The target, a carrier domain-containing protein from Actinomycetes (possibly one domain of it): MTAESTAPAITAESVRNELLGFLTERIKTTVAPDQDLFSSGLVSSMFAMQLVVHLEEAYDIAIVGSDLKLDSFRTVETMTSLVLRLKDDGGDA

The starting binder, an antibody Fv: VH: QLQLQESGPGLVKPSETLTLTCTVSGGSISSGNYIWVWIRQPPGKGLEWIGHILSNGITYYNPSLKSRVTVSVDTSKNQFSLKLNSVAATDTALYYCARIVYTFEARSIDIWGQGTLVTVSS VL: QSALTQPASVSGSPGQSITISCTGTSSDSRYLAFLSWYQQHPGKAPELMIYKVSNRPSGVSDRFSGSKSGNTASLTISGLQAEDEADYYCSSIWSSKALVFGGGTKLTVL

Backbone model:
Amino acid sequence: MTAESTAPAITAESVRNELLGFLTERIKTTVAPDQDLFSSGLVSSMFAMQLVVHLEEAYDIAIVGSDLKLDSFRTVETMTSLVLRLKDDGGDA
Amino acid sequence: QLQLQESGPGLVKPSETLTLTCTVSGGSISSGNYIWVWIRQPPGKGLEWIGHILSNGITYYNPSLKSRVTVSVDTSKNQFSLKLNSVAATDTALYYCARIVYTFEARSIDIWGQGTLVTVSS
Amino acid sequence: QSALTQPASVSGSPGQSITISCTGTSSDSRYLAFLSWYQQHPGKAPELMIYKVSNRPSGVSDRFSGSKSGNTASLTISGLQAEDEADYYCSSIWSSKALVFGGGTKLTVL
């Protein structure tokens, strides 16, 4: 799970905080990590693709196949879990 | 309906910089889930990705060209541009600008410009 | 070098079905999840024929179909016609970071 020795560690907390900051800046409100972003009306599917691009760049990952679905981006917690899994899958980008 | 049109010189001398501009009409370059890309095709050869710019301003380039290429966007003119430094005869090609749809449903080029031939010659 | 391999040429007679293959050089089959196909007639820009392996954009004939098996995507053209004579490229946008084209296949209609 730990990144290479010279890079900052990627942890559940660091990913969560980065995502919360990203969302707060763009939707101008604070969200809870387990809050459903789509049913609340806070995030559209178009905005969710901005999350995809952001995560791919920020964590050097590729979100493809079965992972590229709206449910993967439903909450900050599910996005955090996705990022950690994709980094653990060998850090594939 | 959205259209793309390449513009720039048809002839460039060796060692000079090639600059091409793609003008977007019928839509905004700043909207949506799109990536704006430059592709080239040397005479009689296949398609080669040059580089592209994402909606958030991040650029990615073909590693074989990365040291010489810059892609940029000018939202006020609804245009994006290619600069290729230190051109040689092997840079002679038909140059296309294009739009990539980058969504949950599609990751493909849905709109191509008509292409502009650039010849590198003394 | 291309991460997608296509045959250099394919030929067929009017009315026949032909298939053009596109094989990824990576063992990761996720590279083909958003595989697309482009048709290019001489002197013209490429045109999208198939996206996401098997989807046809509006206006593309149902004679064109796409599929994938393992690490190989296929474009099939049924009821071959003279105007199908063109170059065909497969392409993959695996992530926001890169666009890859196959080397292209020249289809000749005999």

The site combines a largely hydrophobic helical surface (A48, M49, V52, V53, L70, F73), the acidic pair E56 and E57, and a loop from D60 to K69. Binder residues carry VH or VL, and unprefixed residues are the target's. Numbering is sequential along each chain. All structures and binding effects here are computed rather than measured. Each round edits the reference, the best design so far, beginning with the starting Fv.

## Round 1: CDR-H3 and CDR-L3

Does VH F104→E + VH R107→S + VL S96→R compromise binding? Yes, predicted binding is severely compromised.

In the reference, VH F104 nestles among M49, V52, L68, L70 and F73, VH R107 hydrogen-bonds to the I63 backbone, and VL S96 to E56. The variant cannot be placed reliably. A charge in hydrophobic surroundings is probably costly, but any of these edits could contribute.

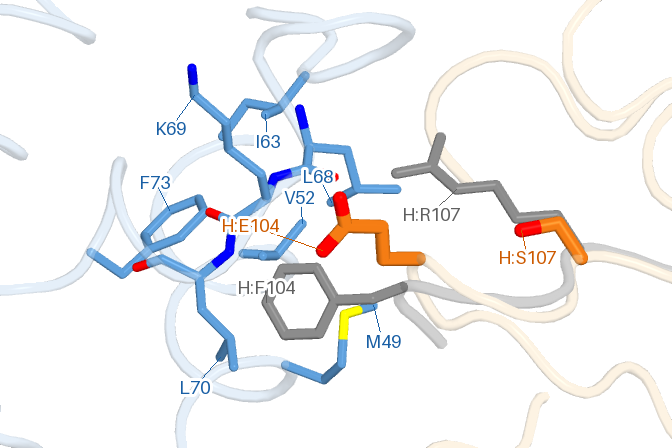
VH F104→E + VH R107→S overlaid on the reference pose near M49, I63 and L70, with old side chains gray, new ones orange and target residues blue. These views use one predicted model apiece and draw its polar contacts as dashes; some don't hold up in repeat predictions, and the text doesn't count them.

## Round 2: Swapping aromatics

Would VH N56→D + VH Y102→F + VH F104→Y be a gain or a loss for binding? A large predicted loss.

The edits remove the hydroxyl that VH Y102 offers E56, add one in the hydrophobic surroundings of VH F104, and put an acid where VH N56 grazes V53. No dependable binding geometry emerges, so misplaced polarity is only a plausible explanation.

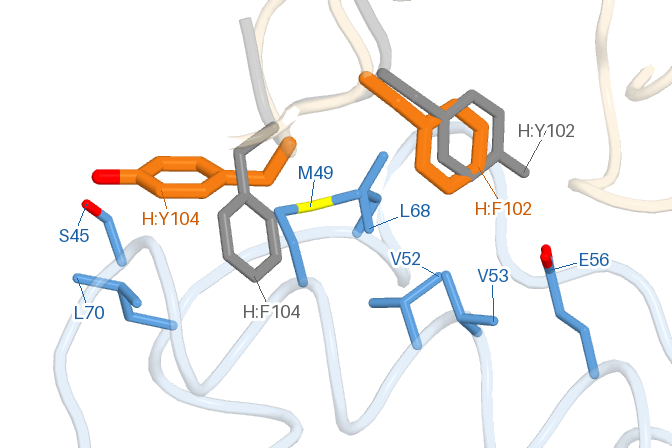
VH F104→Y + VH Y102→F beside M49, V53, E56 and L68.

## Round 3: VH 102, VH 104 and VL 96

Is VH Y102→D + VH F104→P + VL S96→Y neutral for binding? No, it is predicted to be highly detrimental.

Both aromatic rings that cover M49 disappear, and the side chains that bond to E56 become an acid and a bulky ring. Lost packing, repulsion and crowding may all matter, though the new contacts are uncertain.

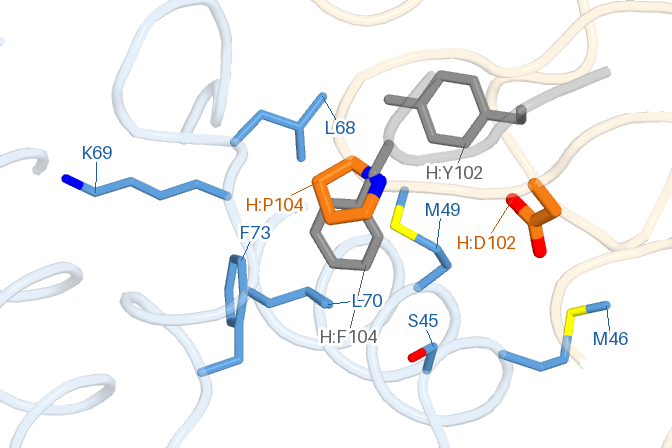
VH F104→P + VH Y102→D with M46, M49, L68 and L70.

## Round 4: CDR-L1 and CDR-L3

Will VL Y31→D + VL A33→D + VL W94→F let the binder engage more strongly? No, about as strongly in the prediction.

VL 31 has no lasting contact either way, and VL D33 only brushes G65, as alanine does. VL F94 keeps the contact with A62 and also meets V64, suggesting that a smaller ring suffices. The reference stays.

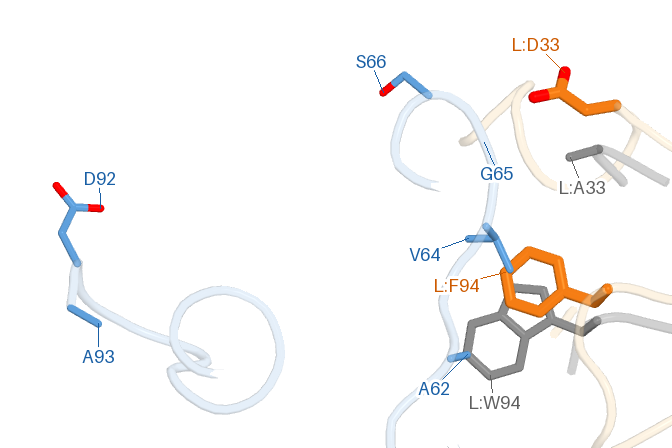
VL W94→F + VL A33→D near A62, V64 and G65.

## Round 5: VL 33

Does VL A33→E compromise binding? It doesn't; it strengthens predicted binding.

Where alanine hardly reaches G65, glutamate hydrogen-bonds to its backbone. The aspartate in round 4 has the same charge but makes no such bond, so the extra methylene probably supplies the reach. This variant becomes the reference.

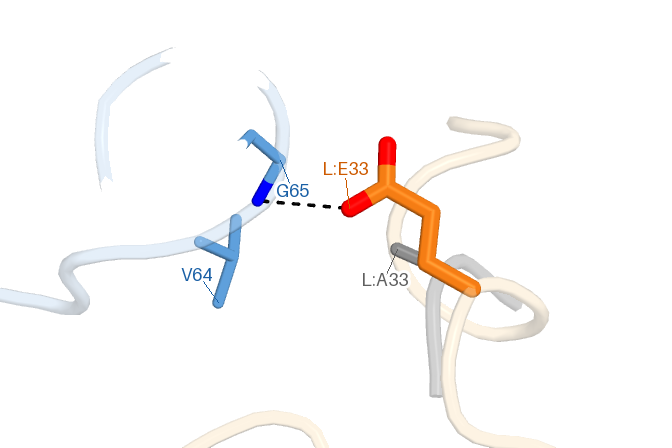
VL A33→E beside V64 and G65.

## Round 6: VL 96

Would VL S96→D be a gain or a loss for binding? A steep computed loss.

VL S96 hydrogen-bonds to E56 through both backbone and side chain. Aspartate cannot donate as the hydroxyl does, and it would set one negative charge against another. That likely explains why the variant has no reliable placement.

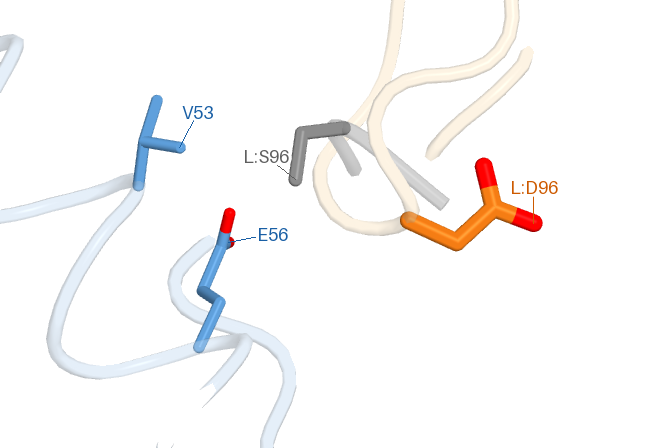
VL S96→D with V53 and E56.

## Round 7: Along CDR-L3

Is VL W94→Y + VL S95→N + VL K97→L neutral for binding? No, it is predicted to be beneficial.

VL Y94 retains A62 and V64 while letting go of A93. VL N95 keeps A62, meets E56 and adds a hydrogen bond to the I61 backbone. VL L97 rests against E56 and D60, giving up lysine's salt bridge to D60 and its bond to the E56 backbone.

Elsewhere, VH R107 gains a salt bridge with E56 but leaves L68, VL E33 reaches V64, and VH F104 loses V52. The new polar contacts may outweigh the losses, though no single edit can be credited. All three enter the reference.

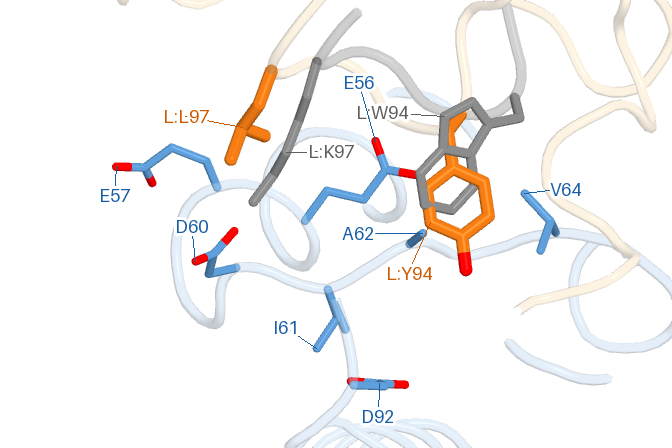
VL K97→L + VL W94→Y near E56, D60, A62 and V64.

## Round 8: VH 102

Will VH Y102→F let the binder engage more strongly? No, far less strongly, as modelled.

Tyrosine lies against M49 and V53 and hydrogen-bonds to E56. Phenylalanine contacts M46 and M49 instead, and the binder shifts. VH N56 gains a bond to Q50 and VL L97 meets V53, but VH L54 loses V53, VH R107 its bond to I63, and VL R30 its salt bridge with D67. The hydroxyl appears to hold the wider interface in register.

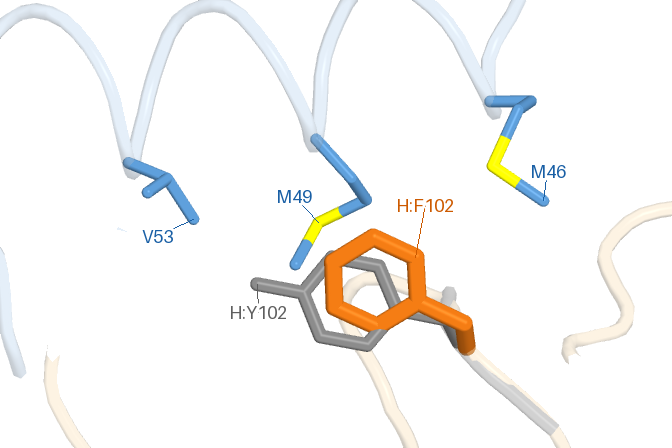
VH Y102→F near M46, M49 and V53, with the reference binder overlaid on the new pose.

## Round 9: Nonpolar replacements

Does VH Y102→F + VL Y94→L + VL L97→I compromise binding? Yes, expected binding falls sharply.

In the reference, VL Y94 covers A62 and V64, and VL L97 lies along E56 and D60. The variant's contacts are unresolved. Removing the VH Y102 hydroxyl is damaging alone, so little can be concluded about the VL edits.

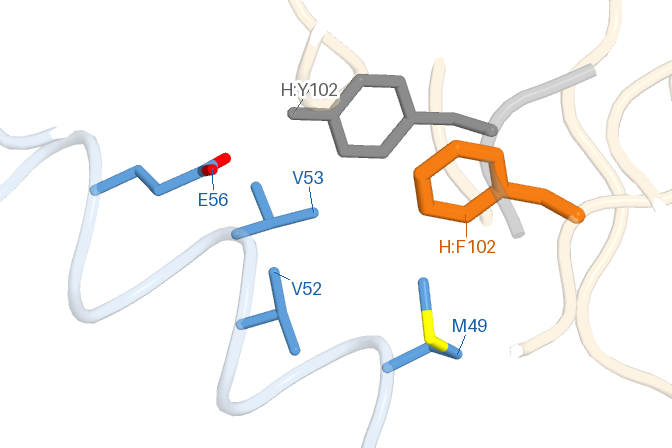
VH Y102→F with M49, V52, V53 and E56.

## Round 10: VH 33, VH 102 and VL 30

Would VH N33→H + VH Y102→F + VL R30→G be a gain or a loss for binding? A major loss, by prediction.

VH N33 bonds to the M46 backbone and touches M49, while VL R30 touches V64 and pairs with D67. Glycine cannot form that salt bridge, which may compound the missing tyrosine hydroxyl. With no trustworthy arrangement, the histidine's effect is unknown.

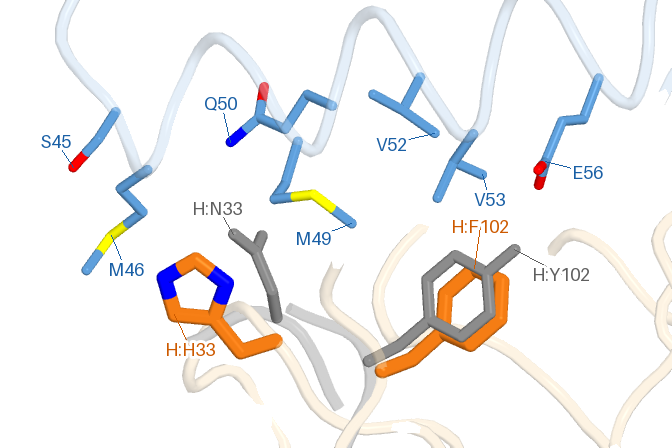
VH Y102→F + VH N33→H overlaid on the reference pose near M46, M49 and E56.

## Round 11: VH 60, VH 103 and VL 33

Is VH Y60→R + VH T103→L + VL E33→M neutral for binding? No, the computed effect is strongly detrimental.

In the reference, VH Y60 leans on E57, VH T103 skims M49 and L68, and VL E33 bonds to the G65 backbone. Methionine is a poor hydrogen-bond acceptor, but the variant's placement is uncertain, and the old contacts do not fully explain so large a drop.

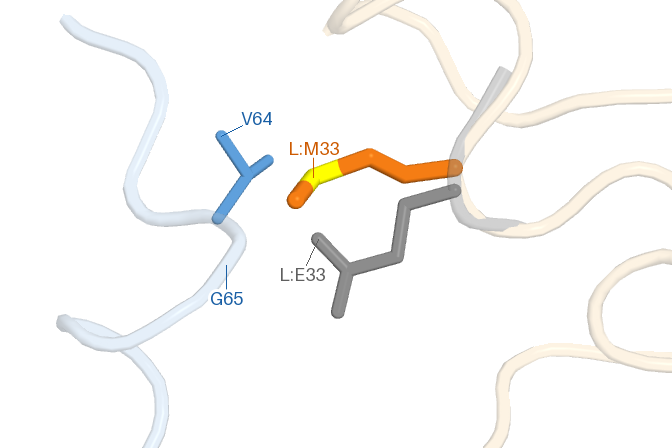
VL E33→M beside V64 and G65.

## Round 12: VL 95

Will VL N95→I let the binder engage more strongly? No, it is predicted to engage much less strongly.

Asparagine fits against E56 and A62 and bonds to the I61 backbone, whereas isoleucine yields no credible geometry. The earlier serine is tolerated without that bond, so a branched, nonpolar side chain probably also fits poorly here.

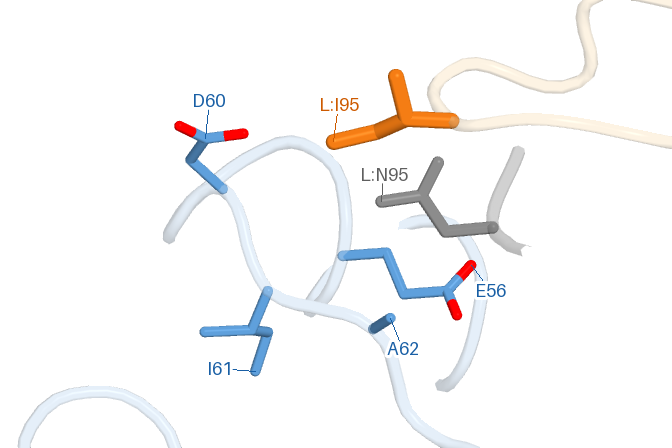
VL N95→I with E56, D60, I61 and A62.

## Round 13: VH 54, VH 102 and VL 97

Does VH L54→A + VH Y102→H + VL L97→F compromise binding? Yes, modelled binding suffers greatly.

VH A54 scarcely reaches leucine's partner V53. VH H102 keeps M49 but loses V53 and the bond to E56, and VL F97 no longer holds against E56 and D60. VH N33 gains packing with M46, while VL R30 loses its salt bridge to D67. The damage is plausibly shared.

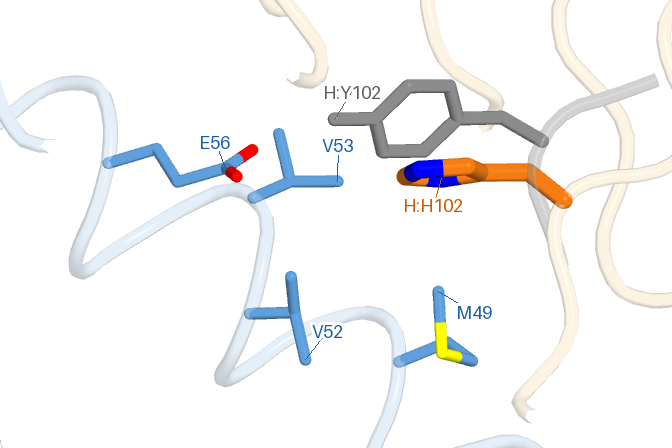
VH Y102→H near M49, V53 and E56.

## Round 14: VH 104, VL 33 and VL 97

Would VH F104→A + VL E33→S + VL L97→R be a gain or a loss for binding? A large predicted loss.

Alanine would leave a gap among M49, L68 and L70, and serine is probably too short to reach G65. Arginine might suit E56 and D60, which VL L97 contacts, but no dependable structure shows whether it does.

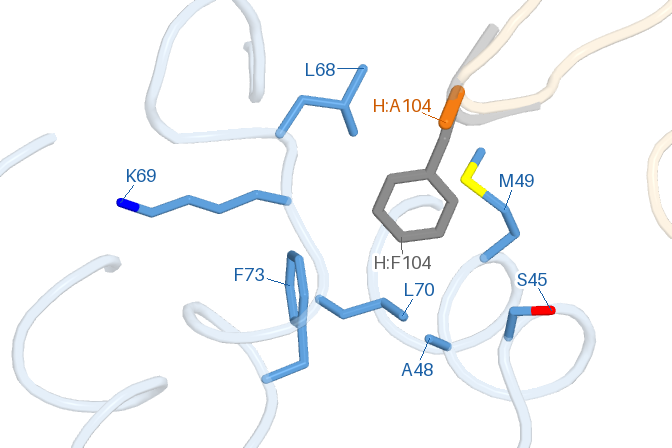
VH F104→A overlaid on the reference pose among A48, M49, L68, L70 and F73.

## Round 15: Shorter VL side chains

Is VL E33→D + VL Y94→G + VL N95→S neutral for binding? No, it is expected to be very detrimental.

The reference residues grip the target loop, bonding to the G65 and I61 backbone and covering A62 and V64. Shortening them together probably releases that grip, although the new contacts cannot be established.

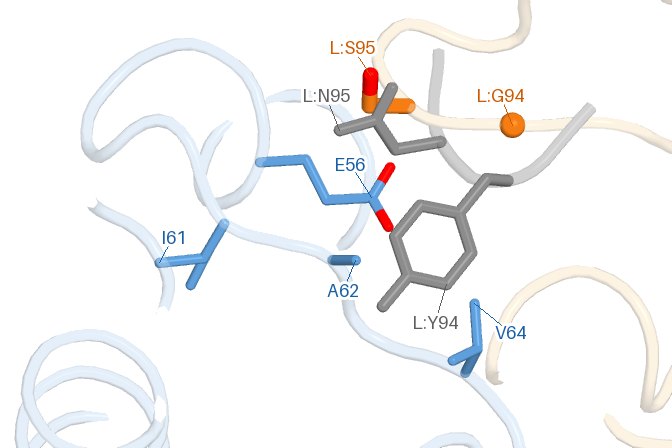
VL N95→S + VL Y94→G with E56, I61, A62 and V64.

## Round 16: VH 58, VL 35 and VL 99

Will VH I58→N + VL L35→V + VL L99→V let the binder engage more strongly? Yes, more strongly in the prediction.

VH I58 simply rests against E57, while asparagine also hydrogen-bonds to it. VH N56 and VH Y60 gain bonds to E57 too, and VH L54 trades V53 for E57. Neither VL position contacts the target consistently, before or after. The donors around E57 are the likeliest explanation, though indirect effects of the valines remain possible. All three edits are kept.

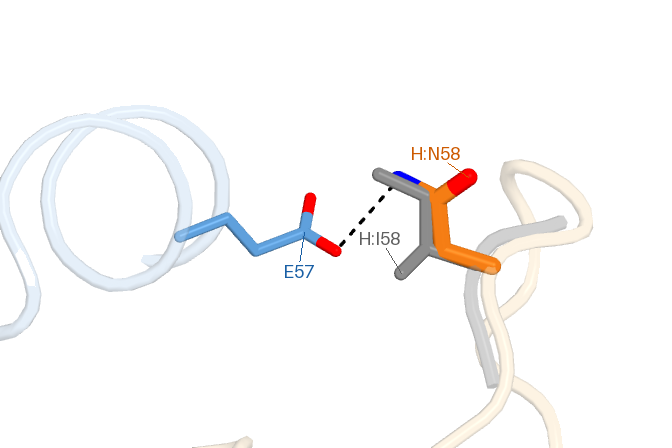
VH I58→N beside E57.

## What the predictions favor

The round 16 design is the best overall, with a confidently modelled interface and far better predicted binding than the start: VH: QLQLQESGPGLVKPSETLTLTCTVSGGSISSGNYIWVWIRQPPGKGLEWIGHILSNGNTYYNPSLKSRVTVSVDTSKNQFSLKLNSVAATDTALYYCARIVYTFEARSIDIWGQGTLVTVSS VL: QSALTQPASVSGSPGQSITISCTGTSSDSRYLEFVSWYQQHPGKAPELMIYKVSNRPSGVSDRFSGSKSGNTASLTISGLQAEDEADYYCSSIYNSLAVVFGGGTKLTVL

It carries VH I58→N + VL A33→E + VL L35→V + VL W94→Y + VL S95→N + VL K97→L + VL L99→V.

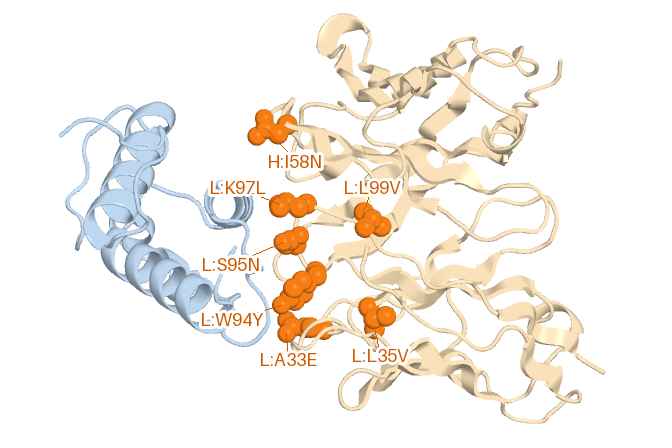
The final complex, with the target pale blue, the binder pale orange and side chains that differ from the start as orange spheres.

On the hydrophobic surface, the predictions favor VH Y102, whose ring covers M49 and V53 while its hydroxyl reaches E56, and the nonpolar ring of VH F104. The case for VH F104 is less direct, since it is only replaced alongside other edits.

Around the acidic pair, they favor hydrogen-bond donors: VL S96 and the positive VH R107 at E56, and VH N56, VH N58 and VH Y60 at E57. Along the loop, they favor polar side chains that reach the backbone, VL E33 and VL N95, supported by an aromatic ring at VL 94 and by VL R30 pairing with D67. Leucine serves at VL 97 without a salt bridge.

The clearest things to avoid are removing the VH Y102 hydroxyl, placing an acid at VL 96, and putting a branched, nonpolar side chain at VL 95.